# Minibinder against a calcineurin-like phosphoesterase domain (marine sediment metagenome)

Target, calcineurin-like phosphoesterase domain-containing protein: MSRVLAIGDLHLRWERLGYFNFCSDICEEYDCDKVVFMGDVVESHGVSFHMRHPDAPGSLKEYEQTKKAVSRWYKRFPKAIVTIGNHDERLIRLAHTVGIPESRLKSFEDDWGTPKWRWKYDHIIDDVYYYHGTGQGGTYPASNAVRKMLMSCVLGHNHSASGIKWYANPKRRIFACDTGCGIDDKAMAFAYGKHNKQRSILSCAVIIDGIPYVEPMPCSRGEKYHDSNFRRED

Starting binder, 72 residues: MTKDLKEFLRLHRKSEKVQEKLRKRMDKLAKVVKENPGNKELKDKADAKVEVLEAKQKVIRAKIDAILARNA

## The site

The binder is a pair of helices, and both touch the target. Near the start of helix 1, Leu5 and Phe8 lie on a greasy patch that includes the target's Tyr129 and Met151. Leu68, near the end of helix 2, joins them there against target Tyr131 and Met149. The middle of the interface is more polar: binder His12, Glu16 and Arg61 face target Lys120, Tyr121 and Asp122. Further along helix 1, Arg23, Asp27 and Val33 run past target Arg118, Asp110 and Glu102.

All structures and binding effects described here are computed estimates; none has been tested at the bench.

## Leu5Gln

Leu5 sits near the start of helix 1 and packs against target Met151. The substitution puts a polar amide in place of its hydrocarbon side chain.

Shown here is the binder carrying Leu5Gln, which is predicted to underperform the current lead in binding the target. The lead stays as it was. The model finds no dependable placement for this variant, so new contacts cannot be read. A likely reason is that glutamine is a poorer partner than leucine for the greasy Met151.

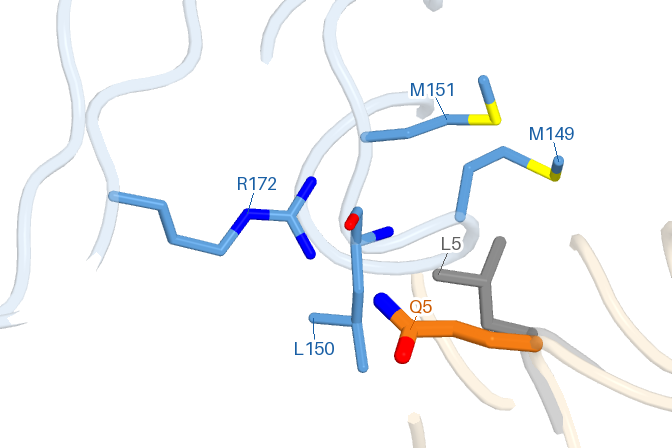
Leu5Gln laid onto the earlier design's pose, with the old side chain in gray, the new one in orange and target Met149, Leu150, Met151 and Arg172 in blue. Dashes in these pictures mark polar contacts in a single prediction; a bond that most other predictions lack is treated as absent in the text.

## Ala30Leu/Glu54Ile/Gln57Glu

Ala30, late in helix 1, only grazes target Leu105. On helix 2, Glu54 packs on target Arg93 and forms a salt bridge with it, while Gln57 rests on target Tyr121.

Computed Ala30Leu/Glu54Ile/Gln57Glu vs. the current lead; predicted outcome negative for binding. None of the three is kept. The binding pose is again too uncertain to give contacts. Isoleucine has no charge with which to hold Arg93, which may contribute, but the variant does not separate the three substitutions.

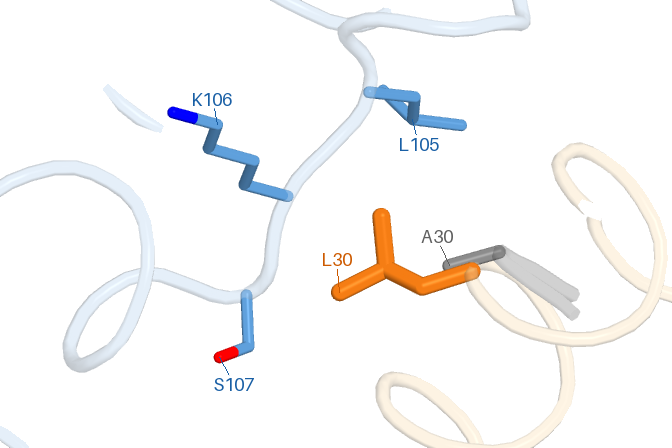
Ala30Leu beside target Leu105, Lys106 and Ser107.

## Arg23Gln

Arg23 lies in the second half of helix 1, close to target Arg118. Two positive charges near each other should repel, and glutamine removes one of them.

Scoring of Arg23Gln against the target places it far below the current lead in predicted binding, and Arg23 is retained. The variant has no trustworthy pose, and the one contact noted for Arg23, a near neighbor of like charge, does not explain so large a loss.

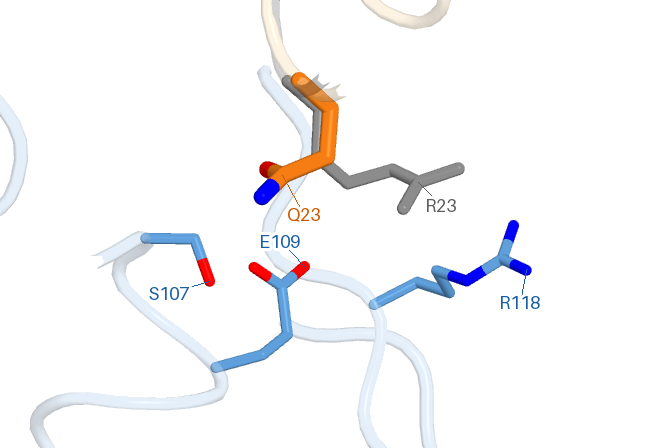
Arg23Gln laid onto the earlier design's pose, with target Ser107, Glu109 and Arg118.

## His12Met/Asp27Tyr/Asp44Glu/Gln57Ser

His12 is in the first half of helix 1, where it hydrogen-bonds to target Asp122 and packs on Asp122 and Ile124. Asp27 sits near target Asp110, a like charge. Asp44 has no steady contact with the target, and Gln57 packs on target Tyr121.

Shown here is the binder carrying all four substitutions, which is predicted to underperform the current lead. The lead is unchanged. No reliable contacts are available for the variant. Methionine cannot replace histidine's hydrogen bond to Asp122, a plausible part of the loss, though the other three changes may share in it.

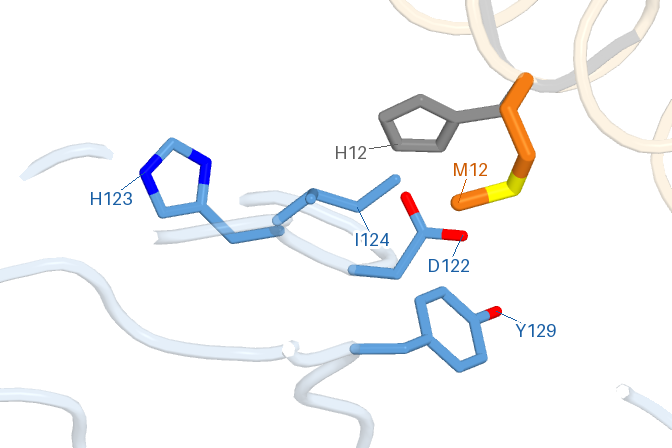
His12Met laid onto the earlier design's pose, with target Asp122, His123, Ile124 and Tyr129.

## Asp27Glu/Leu68Phe

Asp27 still faces target Asp110, and glutamate keeps the same charge on a longer side chain. Leu68, near the end of helix 2, packs on target Tyr131 and Met149, and phenylalanine is larger and aromatic.

Computed Asp27Glu/Leu68Phe vs. the current lead; predicted outcome positive for binding. Both substitutions carry forward. Phe68 keeps Tyr131 and Met149 and adds target Ala145 and Lys148. Glu27 only brushes Asp110, and the unchanged Met26 now packs on target Ser107. The broader contact of Phe68 is the likeliest reason, although the pair was not split.

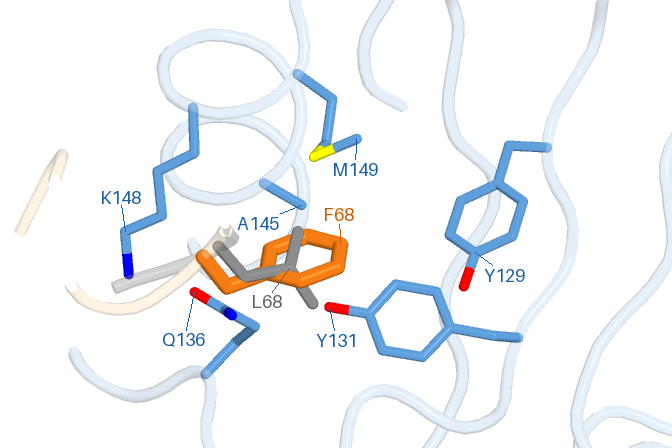
Leu68Phe among target Tyr129, Tyr131, Gln136, Ala145, Lys148 and Met149.

## Arg23Tyr/Lys34Arg

In the current lead, Arg23 packs on target Glu109 as well as on Arg118, with the like charge of Arg118 still close. Lys34, at the far end of helix 1, has no steady contact with the target.

Scoring of Arg23Tyr/Lys34Arg against the target places it far below the current lead in predicted binding. Neither substitution is kept. Tyr23 still packs on Arg118, and its side chain gains a hydrogen bond to the backbone of target Trp119, but the contact with Glu109 is gone. Elsewhere, Gln57 loses target Tyr121. Arg34 remains without a steady contact. The loss of a positive charge beside the acidic Glu109 may be what hurts.

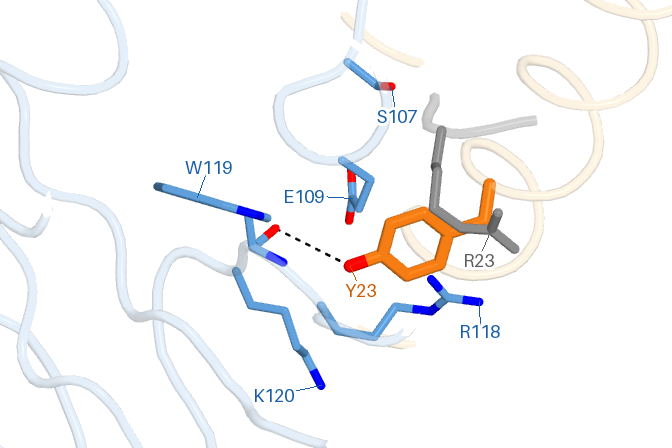
Arg23Tyr with target Ser107, Glu109, Arg118, Trp119 and Lys120.

## Glu27Arg/Lys43Phe/Ile67Arg

Glu27 just reaches target Asp110, and arginine would reverse its charge. Lys43, at the start of helix 2, lightly touches target Leu105. Ile67, near the other end of that helix, packs on target Met149.

Shown here is the binder carrying these three substitutions, which is predicted to underperform the current lead. The lead remains in place. The whole binder shifts. Arg67 keeps Met149 and its side chain hydrogen-bonds to that residue's backbone, but Arg27 and Phe43 find no steady partner. Leu9 gains target Ile124, Arg23 forms a salt bridge with Glu109, and Glu54 hydrogen-bonds to target Ser103. Against that, His12 loses its packing on Asp122, Met26 loses Ser107 and Gln57 loses Tyr121. The losses may outweigh the gains, but no single substitution can be blamed.

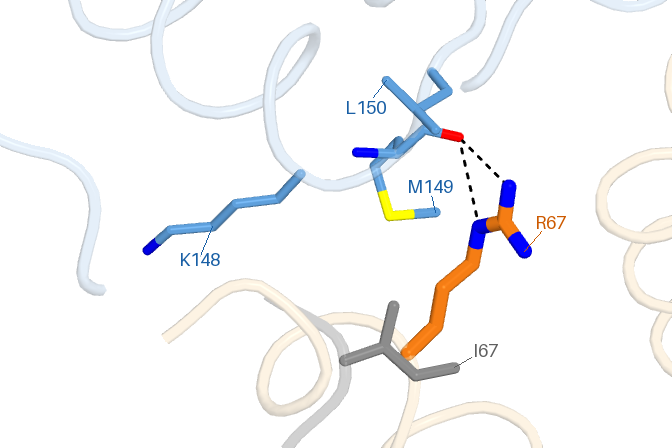
Ile67Arg with target Lys148, Met149 and Leu150.

## Glu16Asp/Arg61His

Glu16, in the first half of helix 1, forms a salt bridge with target Lys120 and has Asp122 nearby as a like charge. Arg61, on helix 2, packs on target Tyr121 and forms a salt bridge with Asp122.

Computed Glu16Asp/Arg61His vs. the current lead; predicted outcome strongly negative for binding. Both positions revert. The model does not settle on a dependable pose. Histidine is less reliably charged than arginine, so a weaker pairing with Asp122 is a possible cause, with the share of Glu16Asp unresolved in this variant.

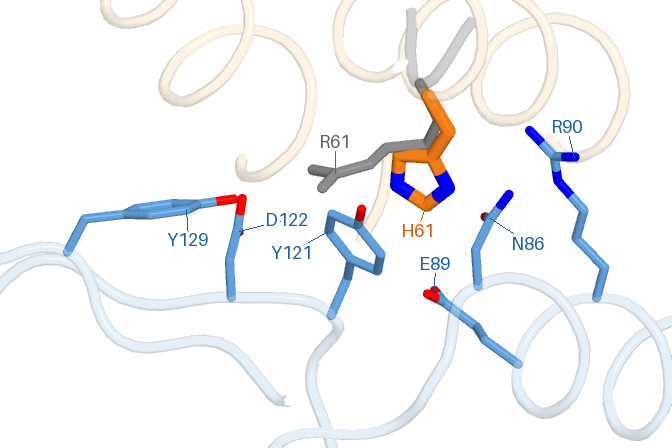
Arg61His with target Asn86, Glu89, Arg90, Tyr121, Asp122 and Tyr129.

## Glu16Asp

This is the position 16 substitution on its own, with Arg61 left in place. Glu16 still bridges to target Lys120 near Asp122, and aspartate carries the same charge on a shorter side chain.

Scoring of Glu16Asp against the target places it above the current lead in predicted binding, and Asp16 carries forward. Its contacts match those of Glu16: the salt bridge to Lys120 and the nearby Asp122. They therefore do not explain the gain. The comparison does show that, with Asp16 present, Arg61His accounts for the predicted loss in the previous variant.

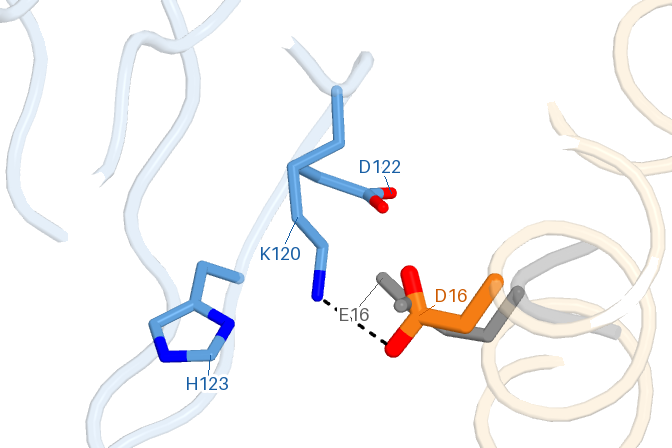
Glu16Asp with target Lys120, Asp122 and His123.

## Arg23Ile/Met26Val/Val33Asn/Lys43Phe

Arg23 packs on target Glu109 and Arg118. Met26 packs on target Lys106 and Ser107, Val33 on target Glu102, and Lys43 lightly touches Leu105.

Shown here is the binder carrying all four substitutions, which is predicted to underperform the current lead. None is adopted. The pose moves. Ile23 keeps Arg118 but not Glu109, Val26 only grazes Leu105, and Asn33 touches nothing steadily, while Phe43 packs on target Pro101. Phe8 and Leu9 gain Ile124, but His12 loses His123 and Gln57 loses Tyr121; Asp16 also moves away from Asp122. The thinner contact along helix 1 may explain the result, with the blame shared among the changes.

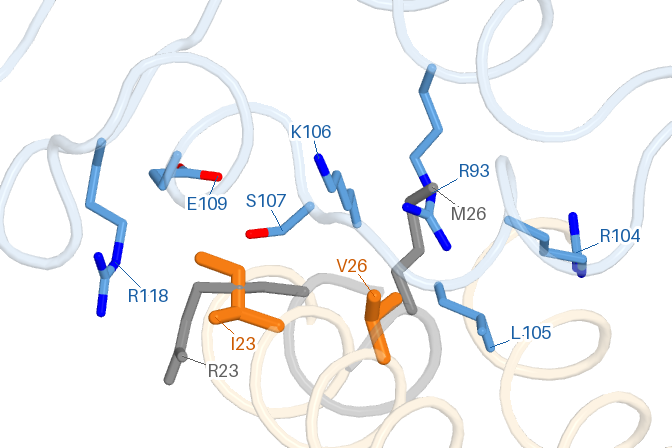
Arg23Ile and Met26Val with target Arg93, Arg104, Leu105, Lys106, Ser107, Glu109 and Arg118.

## Leu9Tyr/Asp47Leu/Gln57Asn

Leu9, near the start of helix 1, just reaches target Ile124. Asp47, early in helix 2, has no steady contact, and Gln57 packs on target Tyr121.

Computed Leu9Tyr/Asp47Leu/Gln57Asn vs. the current lead; predicted outcome positive for binding. All three carry forward. Tyr9 packs on Ile124 and hydrogen-bonds to target Asp127, and Leu47 packs on target His96. Asn57 keeps only a light touch on Tyr121. Gln19 gains a side-chain hydrogen bond to the backbone of Tyr121, Glu51 gains one to His96, and Lys58 comes near the like charge of target Arg93. Tyrosine's ability to pack and hydrogen-bond at once probably helps, but the three substitutions are not separated.

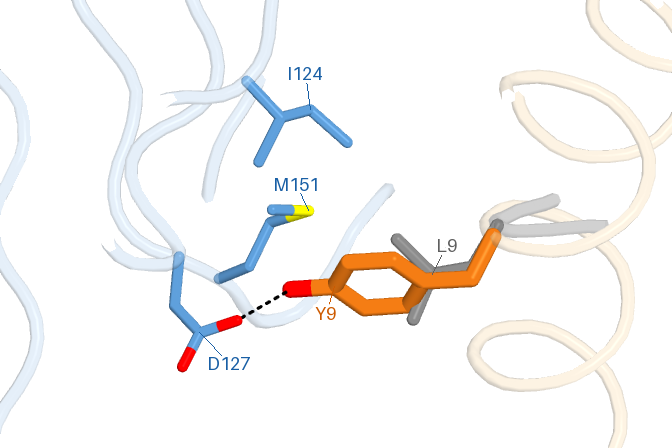
Leu9Tyr with target Ile124, Asp127 and Met151.

## His12Leu

His12 hydrogen-bonds to target Asp122 and packs on Asp122, His123 and Ile124. Leucine is similar in bulk but nonpolar, and here it is the only change.

Scoring of His12Leu against the target places it far below the current lead in predicted binding, so His12 stays. Leu12 packs on Ile124 and Tyr129 but loses Asp122 and His123. Glu51, on the other helix, also loses its hydrogen bond to His96. The probable reason is that a greasy side chain cannot satisfy the charged Asp122.

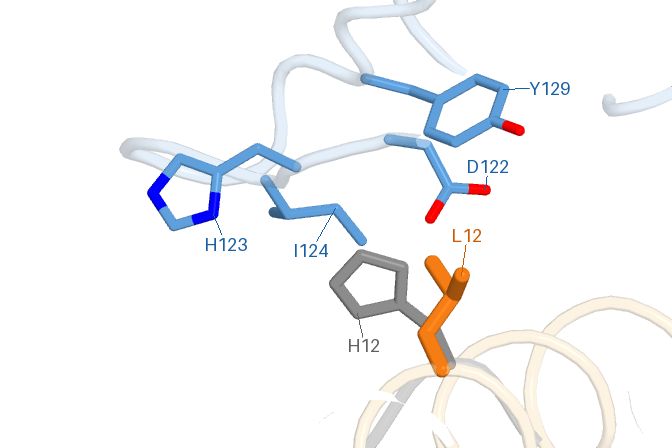
His12Leu with target Asp122, His123, Ile124 and Tyr129.

## Gln19Met/Arg23Ile/Phe68Thr/Ala72Phe

Gln19 packs on target Lys120 and Tyr121 and hydrogen-bonds to the backbone of Tyr121. Arg23 packs on target Glu109 and Arg118. Phe68 covers target Tyr129, Tyr131, Lys148 and Met149, and Ala72, the last residue, packs on Lys148.

Shown here is the binder carrying all four substitutions, which is predicted to fall far short of the current lead. The lead is unchanged. No dependable pose emerges. Threonine is too small to cover what Phe68 covers, one likely factor among several.

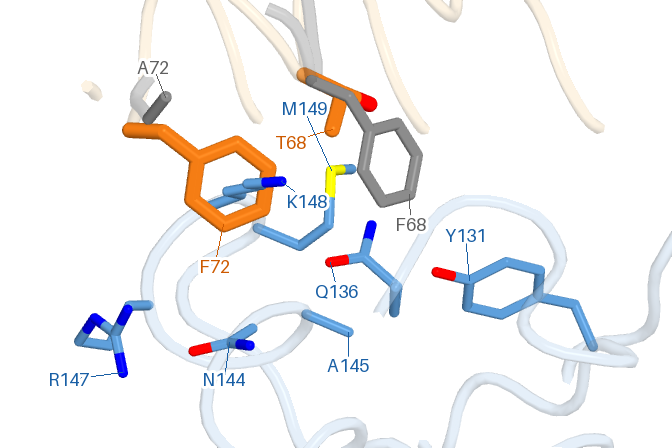
Phe68Thr and Ala72Phe laid onto the earlier design's pose, with target Tyr131, Gln136, Asn144, Ala145, Arg147, Lys148 and Met149.

## Glu20Asp/Val50Ala/Glu51Arg/Glu54Ser

Glu20, on helix 1, forms a salt bridge with target Arg118. The other three positions are on helix 2: Val50 grazes target Ile92, Glu51 packs on and hydrogen-bonds to His96, and Glu54 packs on Ile92.

Computed Glu20Asp/Val50Ala/Glu51Arg/Glu54Ser vs. the current lead; predicted outcome positive for binding. All four carry forward. Arg51 packs on target Leu94, and its side chain hydrogen-bonds to that residue's backbone. Ala50 and Ser54 lightly touch Leu94 and Ala95, while Asp20 has no steady contact. Met26 gains Leu94 and Ala30 gains Lys106; Leu47 loses His96, and Lys58 moves away from Arg93. The new contacts around Leu94 may outweigh the lost salt bridge, but credit belongs to the set.

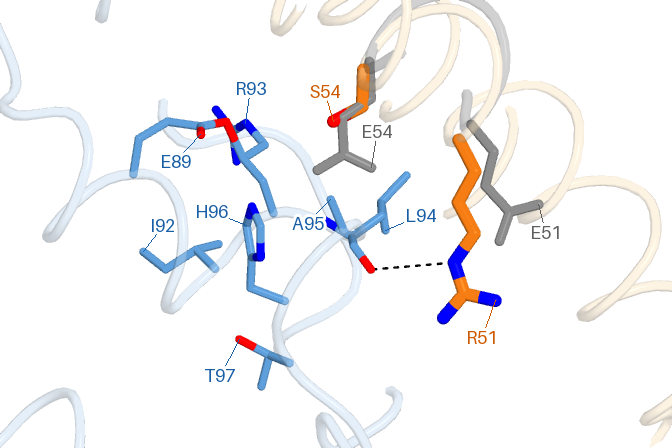
Glu51Arg and Glu54Ser with target Glu89, Ile92, Arg93, Leu94, Ala95, His96 and Thr97.

## His12Phe/Gln19Asp/Ala50Val

His12 keeps its hydrogen bond to target Asp122 and its packing on Asp122, His123 and Ile124. Gln19 packs on target Lys120 and Tyr121 and hydrogen-bonds to the backbone of Tyr121. Ala50 lightly touches Leu94.

Scoring of His12Phe/Gln19Asp/Ala50Val against the target places it far below the current lead in predicted binding. The substitutions are dropped. The variant has no reliable pose. Phenylalanine cannot hydrogen-bond to Asp122 through its side chain, a likely contributor, though the three changes are not separated.

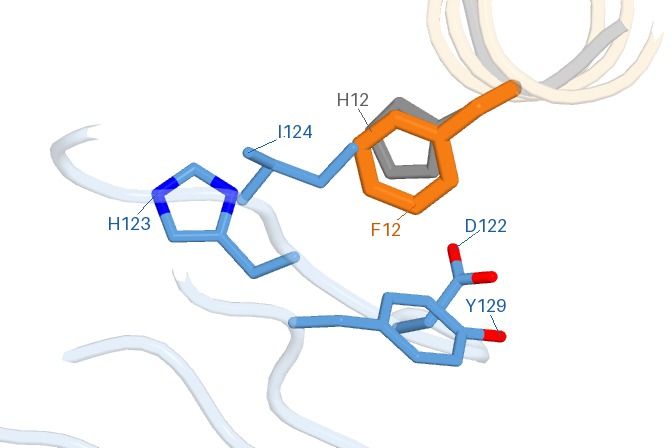
His12Phe laid onto the earlier design's pose, with target Asp122, His123, Ile124 and Tyr129.

## The final design

The best design overall is the lead set by Glu20Asp/Val50Ala/Glu51Arg/Glu54Ser, which also carries Asp27Glu/Leu68Phe, Glu16Asp and Leu9Tyr/Asp47Leu/Gln57Asn. It is predicted to bind far better than the starting binder, and its modeled interface is well defined.

Final binder: MTKDLKEFYRLHRKSDKVQDKLRKRMEKLAKVVKENPGNKELKDKALAKARVLSAKNKVIRAKIDAIFARNA

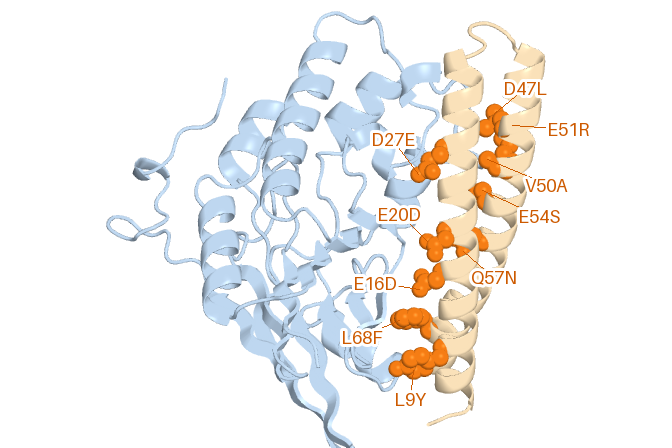
The whole final complex, with the target in pale blue, the binder in pale orange and the side chains that differ from the start as orange spheres.

## What this target wants from a binder

The predictions favor a greasy end, a polar middle with matched charges, and close packing along the target's Leu94 to Ser107 loops.

At the greasy end, position 5 favors a hydrophobic side chain against Met151; glutamine alone is predicted to cost binding. Position 68 appears to favor a broad aromatic over Tyr129, Tyr131 and Met149, though both variants there had companions. Tyrosine at position 9 looks useful beside Ile124 and Asp127, with the same doubt.

In the middle, position 12 calls for histidine facing Asp122. Leucine alone is predicted to do great harm, and methionine and phenylalanine appear only in losing sets. Position 16 favors a short acid opposite Lys120, and position 61 favors arginine to pair with Asp122.

Position 23 favors arginine despite the nearby Arg118. Glutamine alone is predicted to be far worse, and tyrosine and isoleucine do no better in company. The neighboring Glu109 offers a plausible reason, and a warning against removing a charge because of one unfavorable neighbor.

Along the loops, Met26 and Arg51 both pack on Leu94 in the final model, but neither is proven alone. Position 57 looks minor: asparagine sits in a winning set with only a light contact. What to avoid is greasy replacements facing Asp122, the loss of positive charge at positions 23 and 61, and polar replacements facing Met151.